# Mutating a nanobody against Ac120

A tyrosine sits on a helix near the start of Ac120, a protein from an unclassified Alphabaculovirus. Its broad ring lies among charged, polar and greasy neighbors, and this mixed surface is the site for our binder, a 123-residue nanobody.

The target sequence, possibly one domain of the protein: MNRSVERKEAVYLAQTFEAIGYISRAIECYTMAINFSSDANHNDIEMYKQKILDLRAKKMGESKKQQRNLNSFVLIR

The starting nanobody: QVQLVESGGGLVQAGGSLRLSCAASGFIPNPLAEGWYRQAPGKEREFVAAIILALRSAYYADSVKGRFTISRDNAKNTVYLQMNSLKPEDTAVYYCAVLAPGSGGSFSVYRYWGQGTQVTVSS

Residues are numbered straight along each chain, with no antibody scheme, making that tyrosine the target's Y12. Every structure and binding change here is computed, and none is measured.

Each trial mutates the reference, meaning the best design so far. At first that is the starting nanobody, which the model cannot place on the target with confidence.

Trial 1. Q: Y59→F/V109→Y removes a hydroxyl in CDR2 and adds a ring in CDR3, at positions with no established contacts. Does it weaken the interaction with the target? A: Yes, the predicted interaction weakens. The variant has no reliable placement either, so contacts cannot tell us why.

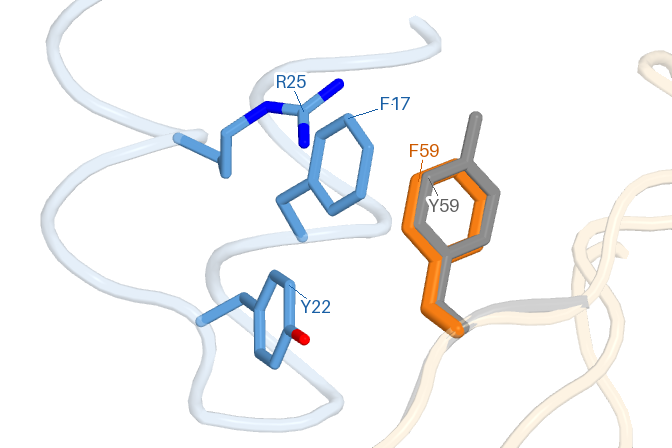
Y59→F near target F17, Y22 and R25, with the old binder laid onto the new pose; the old side chain is gray, the new one orange and target residues blue. Each close-up shows one of several predicted models, with close polar atoms joined by dashes; the text goes by what most predictions agree on, which may be fewer bonds.

Trial 2. Q: I52, in CDR2, has no known partner so far. Might I52→W make this a weaker binder? A: Yes, a weaker one by prediction. Tryptophan needs much more room than isoleucine, but with the pose still uncertain, crowding is only a guess.

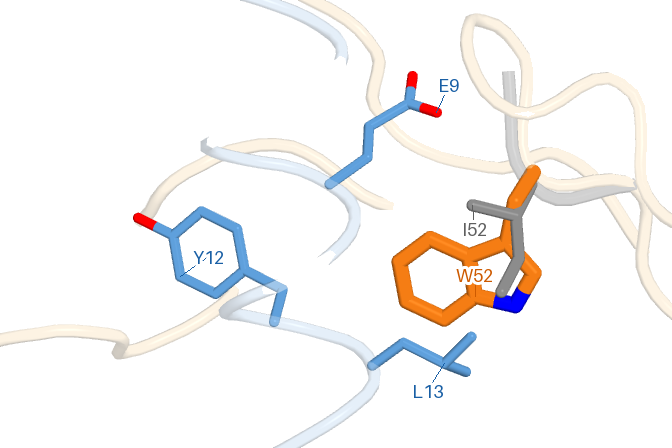
I52→W near target E9, Y12 and L13, with the old binder overlaid on the new pose.

Trial 3. Q: F107→E trades a CDR3 ring, its contacts unknown, for an acid. Would this variant bind less well than the reference? A: No, it is expected to bind about as well. E107 lies against target V11 and Y48 and hydrogen-bonds to Y48, while its backbone bonds to target Q15. It also approaches the negatively charged target D44, which may offset those contacts. The reference stays.

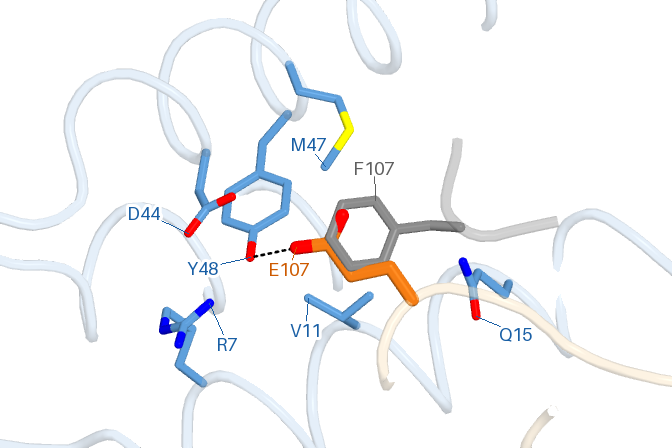
F107→E among target R7, V11, Q15, D44, M47 and Y48.

Trial 4. Q: Suppose L32→Y/I52→D were present, replacing greasy residues of unknown role in CDR1 and CDR2. Would the nanobody become a poorer binder? A: Yes, a poorer one in the model. No trustworthy pose emerges, and neither mutation can be singled out.

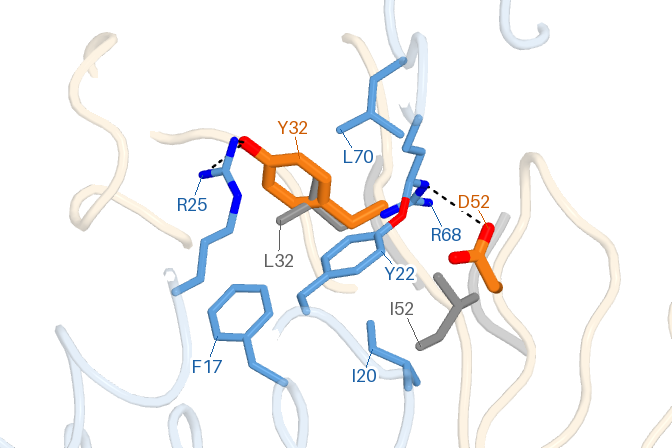
L32→Y/I52→D with target F17, I20, Y22, R25, R68 and L70, the old binder overlaid on the new pose.

Trial 5. Q: V109→G/R111→D removes one CDR3 side chain and reverses the charge of another, neither with a defined contact. How does it stack up against the reference? A: Behind it on predicted binding. Its placement remains unresolved, leaving the loss unexplained.

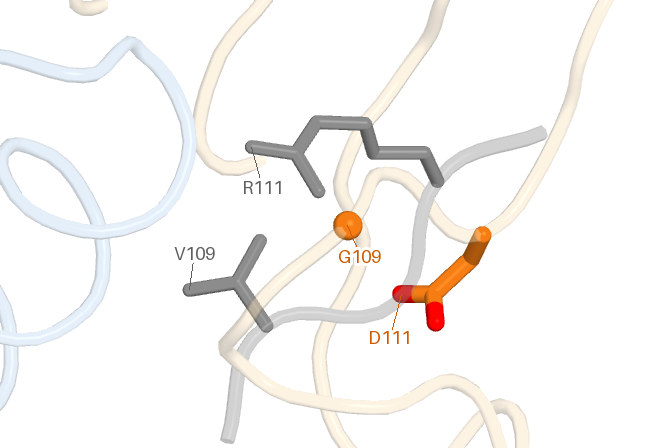
V109→G/R111→D, the old binder overlaid on the new pose, with no target residue near enough to draw.

Trial 6. Q: A54 in CDR2 and F107 in CDR3 have no assigned partners in the reference. True or false: A54→S/F107→T strengthens binding. A: True, predicted binding improves greatly, and the pair becomes the reference. S54 just grazes target L13, and the backbone of T107 hydrogen-bonds to target Q15. A smaller residue at 107 may help the loop settle, but these sparse contacts do not explain so large a gain, and either mutation could be responsible.

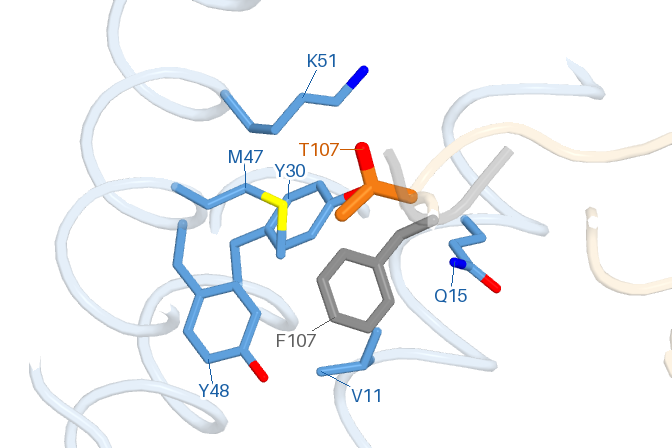
F107→T with target V11, Q15, Y30, M47, Y48 and K51.

Trial 7. Q: The binder's L32 rests against target Y12. Does L32→H weaken the interaction? A: Yes, the computed interaction weakens sharply. H32 still lies on Y12 and even adds a backbone hydrogen bond to it, but the binder's P101 loses its hold on that ring. A flat, polar histidine probably suits this spot less well than leucine, and an extra hydrogen bond does not guarantee a gain.

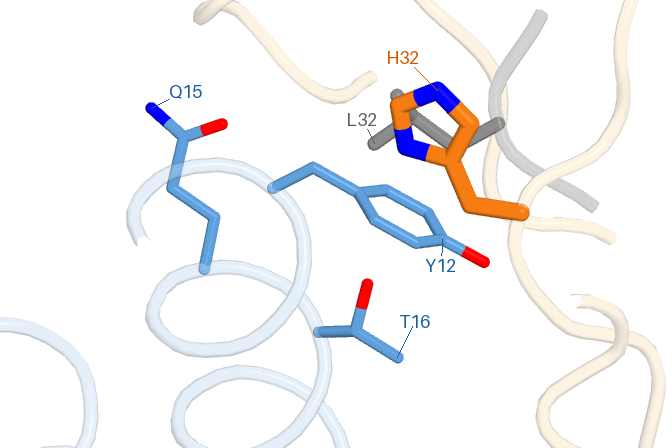
L32→H beside target Y12, Q15 and T16.

Trial 8. Q: L99, in CDR3, makes only glancing contact with target A19 and I20. Could L99→F make the nanobody a weaker binder? A: Yes, a far weaker one by prediction, and the model can no longer place it confidently. One plausible reading is that the rigid ring does not fit where leucine did. A light contact need not mean spare room.

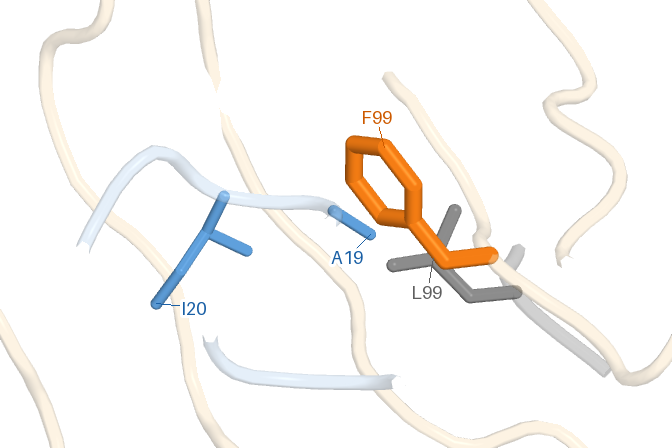
L99→F next to target A19 and I20.

Trial 9. Q: P101, also in CDR3, leans on target Y12. Would the P101→R variant bind less well than the reference? A: No, it is predicted to bind better, and it is carried forward. R101 keeps the contact with Y12 and forms a salt bridge with target E9. Arginine likely fits because it can lie along a ring while its positive tip reaches an acid. Elsewhere in the loop, L99 now packs against target T16, T107 meets target K8, and the backbone of S106 bonds to target Y12, although R111 gives up a hydrogen bond to the backbone of target A19.

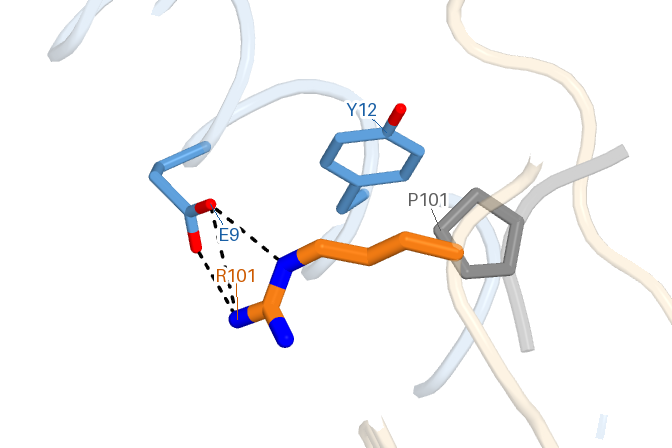
P101→R with target E9 and Y12, the old binder overlaid on the new pose.

Trial 10. Q: A33 in CDR1 only brushes target T16, and S57 in CDR2 has no lasting contact. Suppose A33→L/S57→E were present: would this be a poorer binder? A: No, a better one in the model, and it becomes the reference. L33 sits against target T16, while E57 stays clear of the target. Leucine filling a small gap is a reasonable inference, though the pairing leaves the credit unassigned.

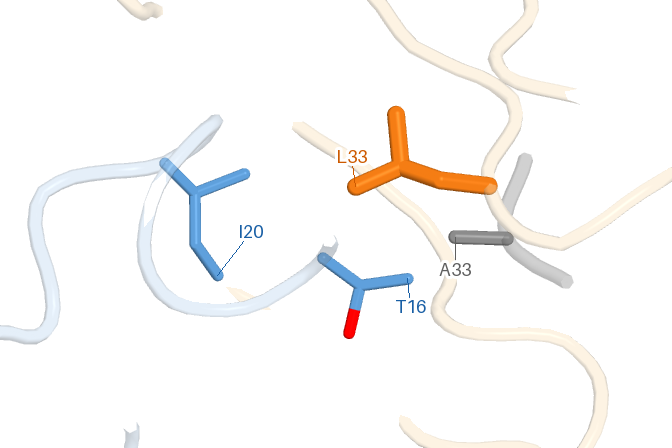
A33→L beside target T16 and I20.

Trial 11. Q: The binder's L32 touches target Y12, and its V109 touches both Y12 and Q15. How does L32→F/V109→Y compare with the reference? A: Far behind it on predicted binding. F32 reaches target Y12 and T16, but Y109 keeps only Q15. The binder's S108 gains a backbone bond to Y12, while G105 and S106 lose theirs to target K8 and Y12, and L99 leaves target T16. The added bulk seems to dislodge CDR3, though we cannot say which ring matters more.

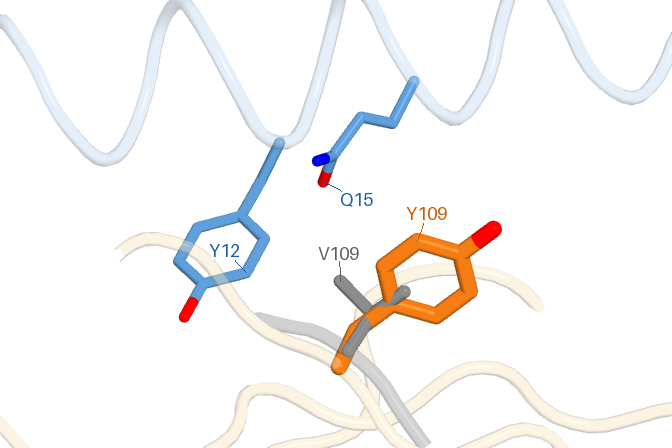
V109→Y with target Y12 and Q15, the old binder overlaid on the new pose.

Trial 12. Q: The binder's L33 rests on target T16, and its S54 skims target L13. True or false: L33→F/S54→N strengthens binding. A: False; modelled binding gets much weaker. F33 spreads across target T16, A19 and I20, and N54 lightly touches target E9 and L13, but the binder's V109 loses target Q15. The ring may prop the surfaces apart, although N54 could contribute too.

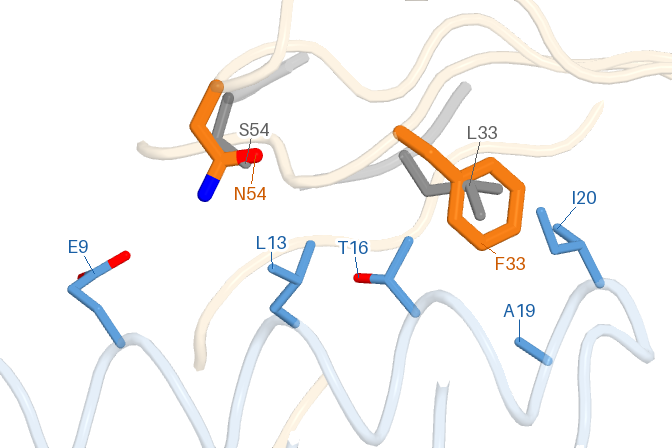
L33→F/S54→N with target E9, L13, T16, A19 and I20.

Trial 13. Q: Binder L33 contacts target T16, while T107 nestles against target K8, V11 and Y12 and bonds to Q15 through its backbone. Does L33→Y/T107→F weaken the interaction? A: Yes, the predicted interaction is far weaker. Y33 covers target T16, A19 and I20, and F107 keeps the old contacts except Y12. Binder G105 and S106 lose their backbone bonds, and V109 again parts from target Q15. That repeated loss suggests a ring at 33 is too large, but F107 may share the blame.

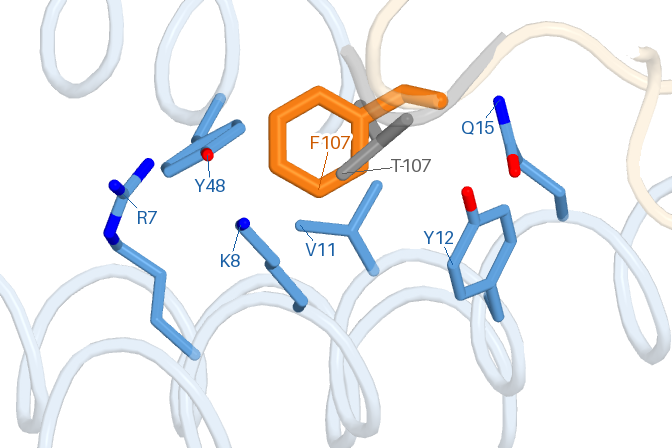
T107→F among target R7, K8, V11, Y12, Q15 and Y48.

Trial 14. Q: The backbone of binder S106 bonds to target Y12, and T107 sits against target K8, V11 and Y12. Might S106→D/T107→R give a weaker binder? A: Yes, weaker by prediction. D106 holds no consistent contact, and binder G105 loses its bond to target K8. R107 keeps the backbone bond to target Q15, touches V11 and M47, and forms a salt bridge with D44, but it also nears the target's positive R7. Repulsion and the lost loop contacts probably outweigh the bridge.

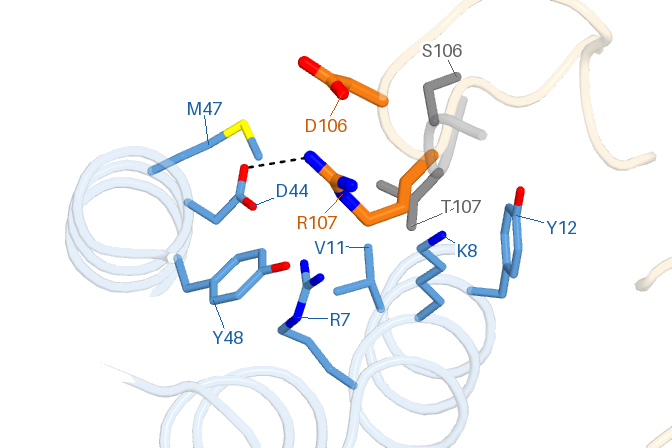
S106→D/T107→R with target R7, K8, V11, Y12, D44, M47 and Y48.

Trial 15. Q: Binder R101 pairs with target E9, and both it and T107 press on target Y12. Would R101→G/T107→G bind less well than the reference? A: Yes, it is expected to bind far less well. The pose shifts, the salt bridge disappears, and G101 hardly meets Y12. G107 retains only the bond to target Q15, which needs no side chain. Binder G102 gains a backbone bond to Y12, but G105 and S106 lose their bonds and V109 slips off that ring. The glycines likely both remove packing and loosen the loop.

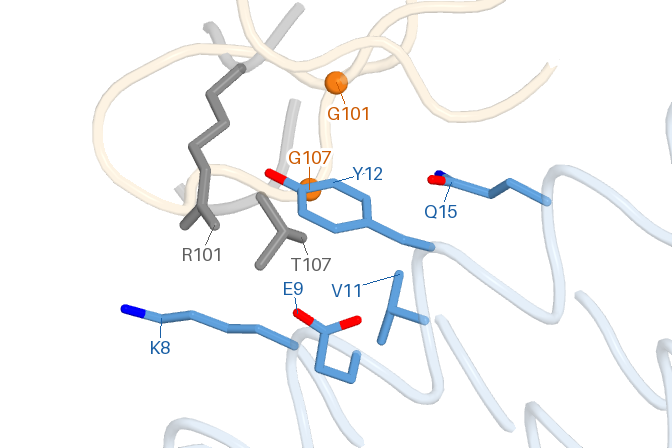
R101→G/T107→G with target K8, E9, V11, Y12 and Q15.

Trial 16. Q: Binder Y59 lies across target F17, I20 and Y22, and S106 makes its backbone bond to target Y12. Suppose Y59→M/S106→M were present: would the binder be poorer? A: Yes, much poorer in the model, with no dependable pose left. A flexible methionine may be a poor substitute for a broad ring on this greasy patch, but the mutation at 106 could matter as much.

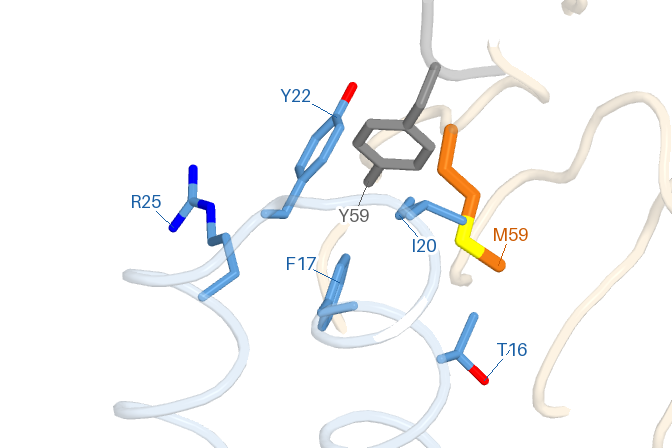
Y59→M near target T16, F17, I20, Y22 and R25.

Trial 17. Q: Binder T107 packs against target K8, V11 and Y12, and S108 only grazes Y12. How does T107→F/S108→E stack up against the reference? A: Behind it on computed binding. E108 grazes Y12 just as serine did. F107 keeps target V11 and the backbone bond to Q15, but trades K8 and Y12 for M47 and Y48, and binder G105 loses its bond to K8. The ring may draw the loop away from the helix, though an effect of E108 cannot be excluded.

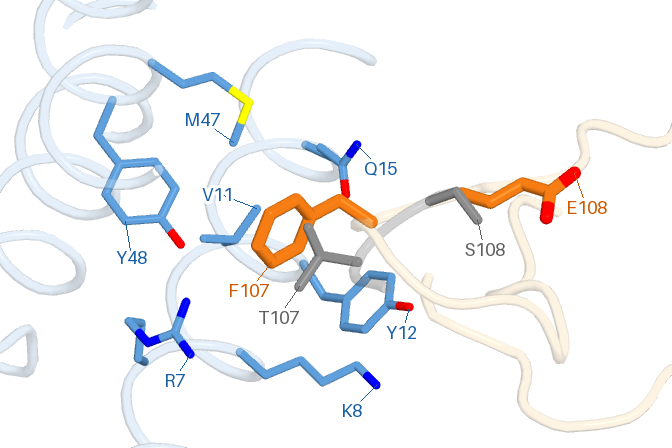
T107→F/S108→E among target R7, K8, V11, Y12, Q15, M47 and Y48.

The best design overall is the reference from trial 10, carrying A33→L/A54→S/S57→E/P101→R/F107→T. It is predicted to bind far better than the start, with a confidently modelled interface.

Its sequence: QVQLVESGGGLVQAGGSLRLSCAASGFIPNPLLEGWYRQAPGKEREFVAAIILSLREAYYADSVKGRFTISRDNAKNTVYLQMNSLKPEDTAVYYCAVLARGSGGSTSVYRYWGQGTQVTVSS

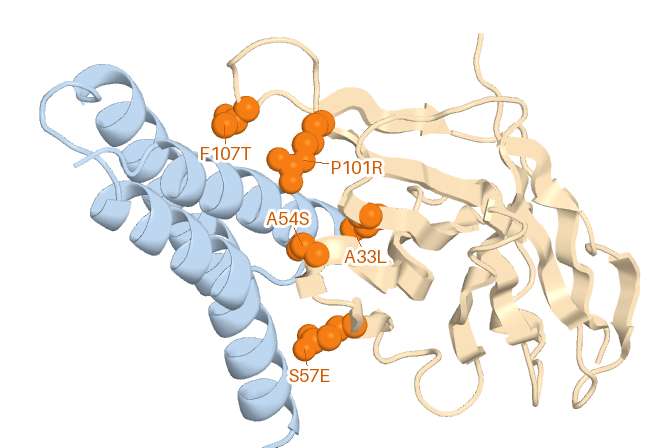
The whole final complex, with the target pale blue, the binder pale orange and side chains that differ from the start as orange spheres.

So what does Ac120 want from a binder? The predictions favor a close fit around target Y12, supplied by leucine at binder position 32, arginine at 101, threonine at 107 and valine at 109. The arginine also pairs with target E9, and it is the only gain traced to a single mutation. The backbones of binder G105, S106 and T107 bond to target K8, Y12 and Q15, and the favored design has small side chains along this stretch.

Farther along the site, the predictions favor medium-sized greasy residues, with binder L33 and L99 on target T16, I52 on T16 and F17, and L55 on L13 and F17. The binder's Y59 covers target F17, I20 and Y22. Its framework helps too, although these positions were never varied: F47 rests on target I20, Y37 bonds to the backbone of target A19, and the backbone of Y60 bonds to target Y22.

The predictions disfavor rings at binder positions 32, 33, 99 and 109, bulk at 107, and stripping 101 and 107 to glycine, though only 32 and 99 were shown to suffer from a lone mutation. A charge at 107 also faces a mixed neighborhood, with target R7 and D44 both in reach. Above all, avoid buying one new contact at the cost of the fit of CDR3 along the helix.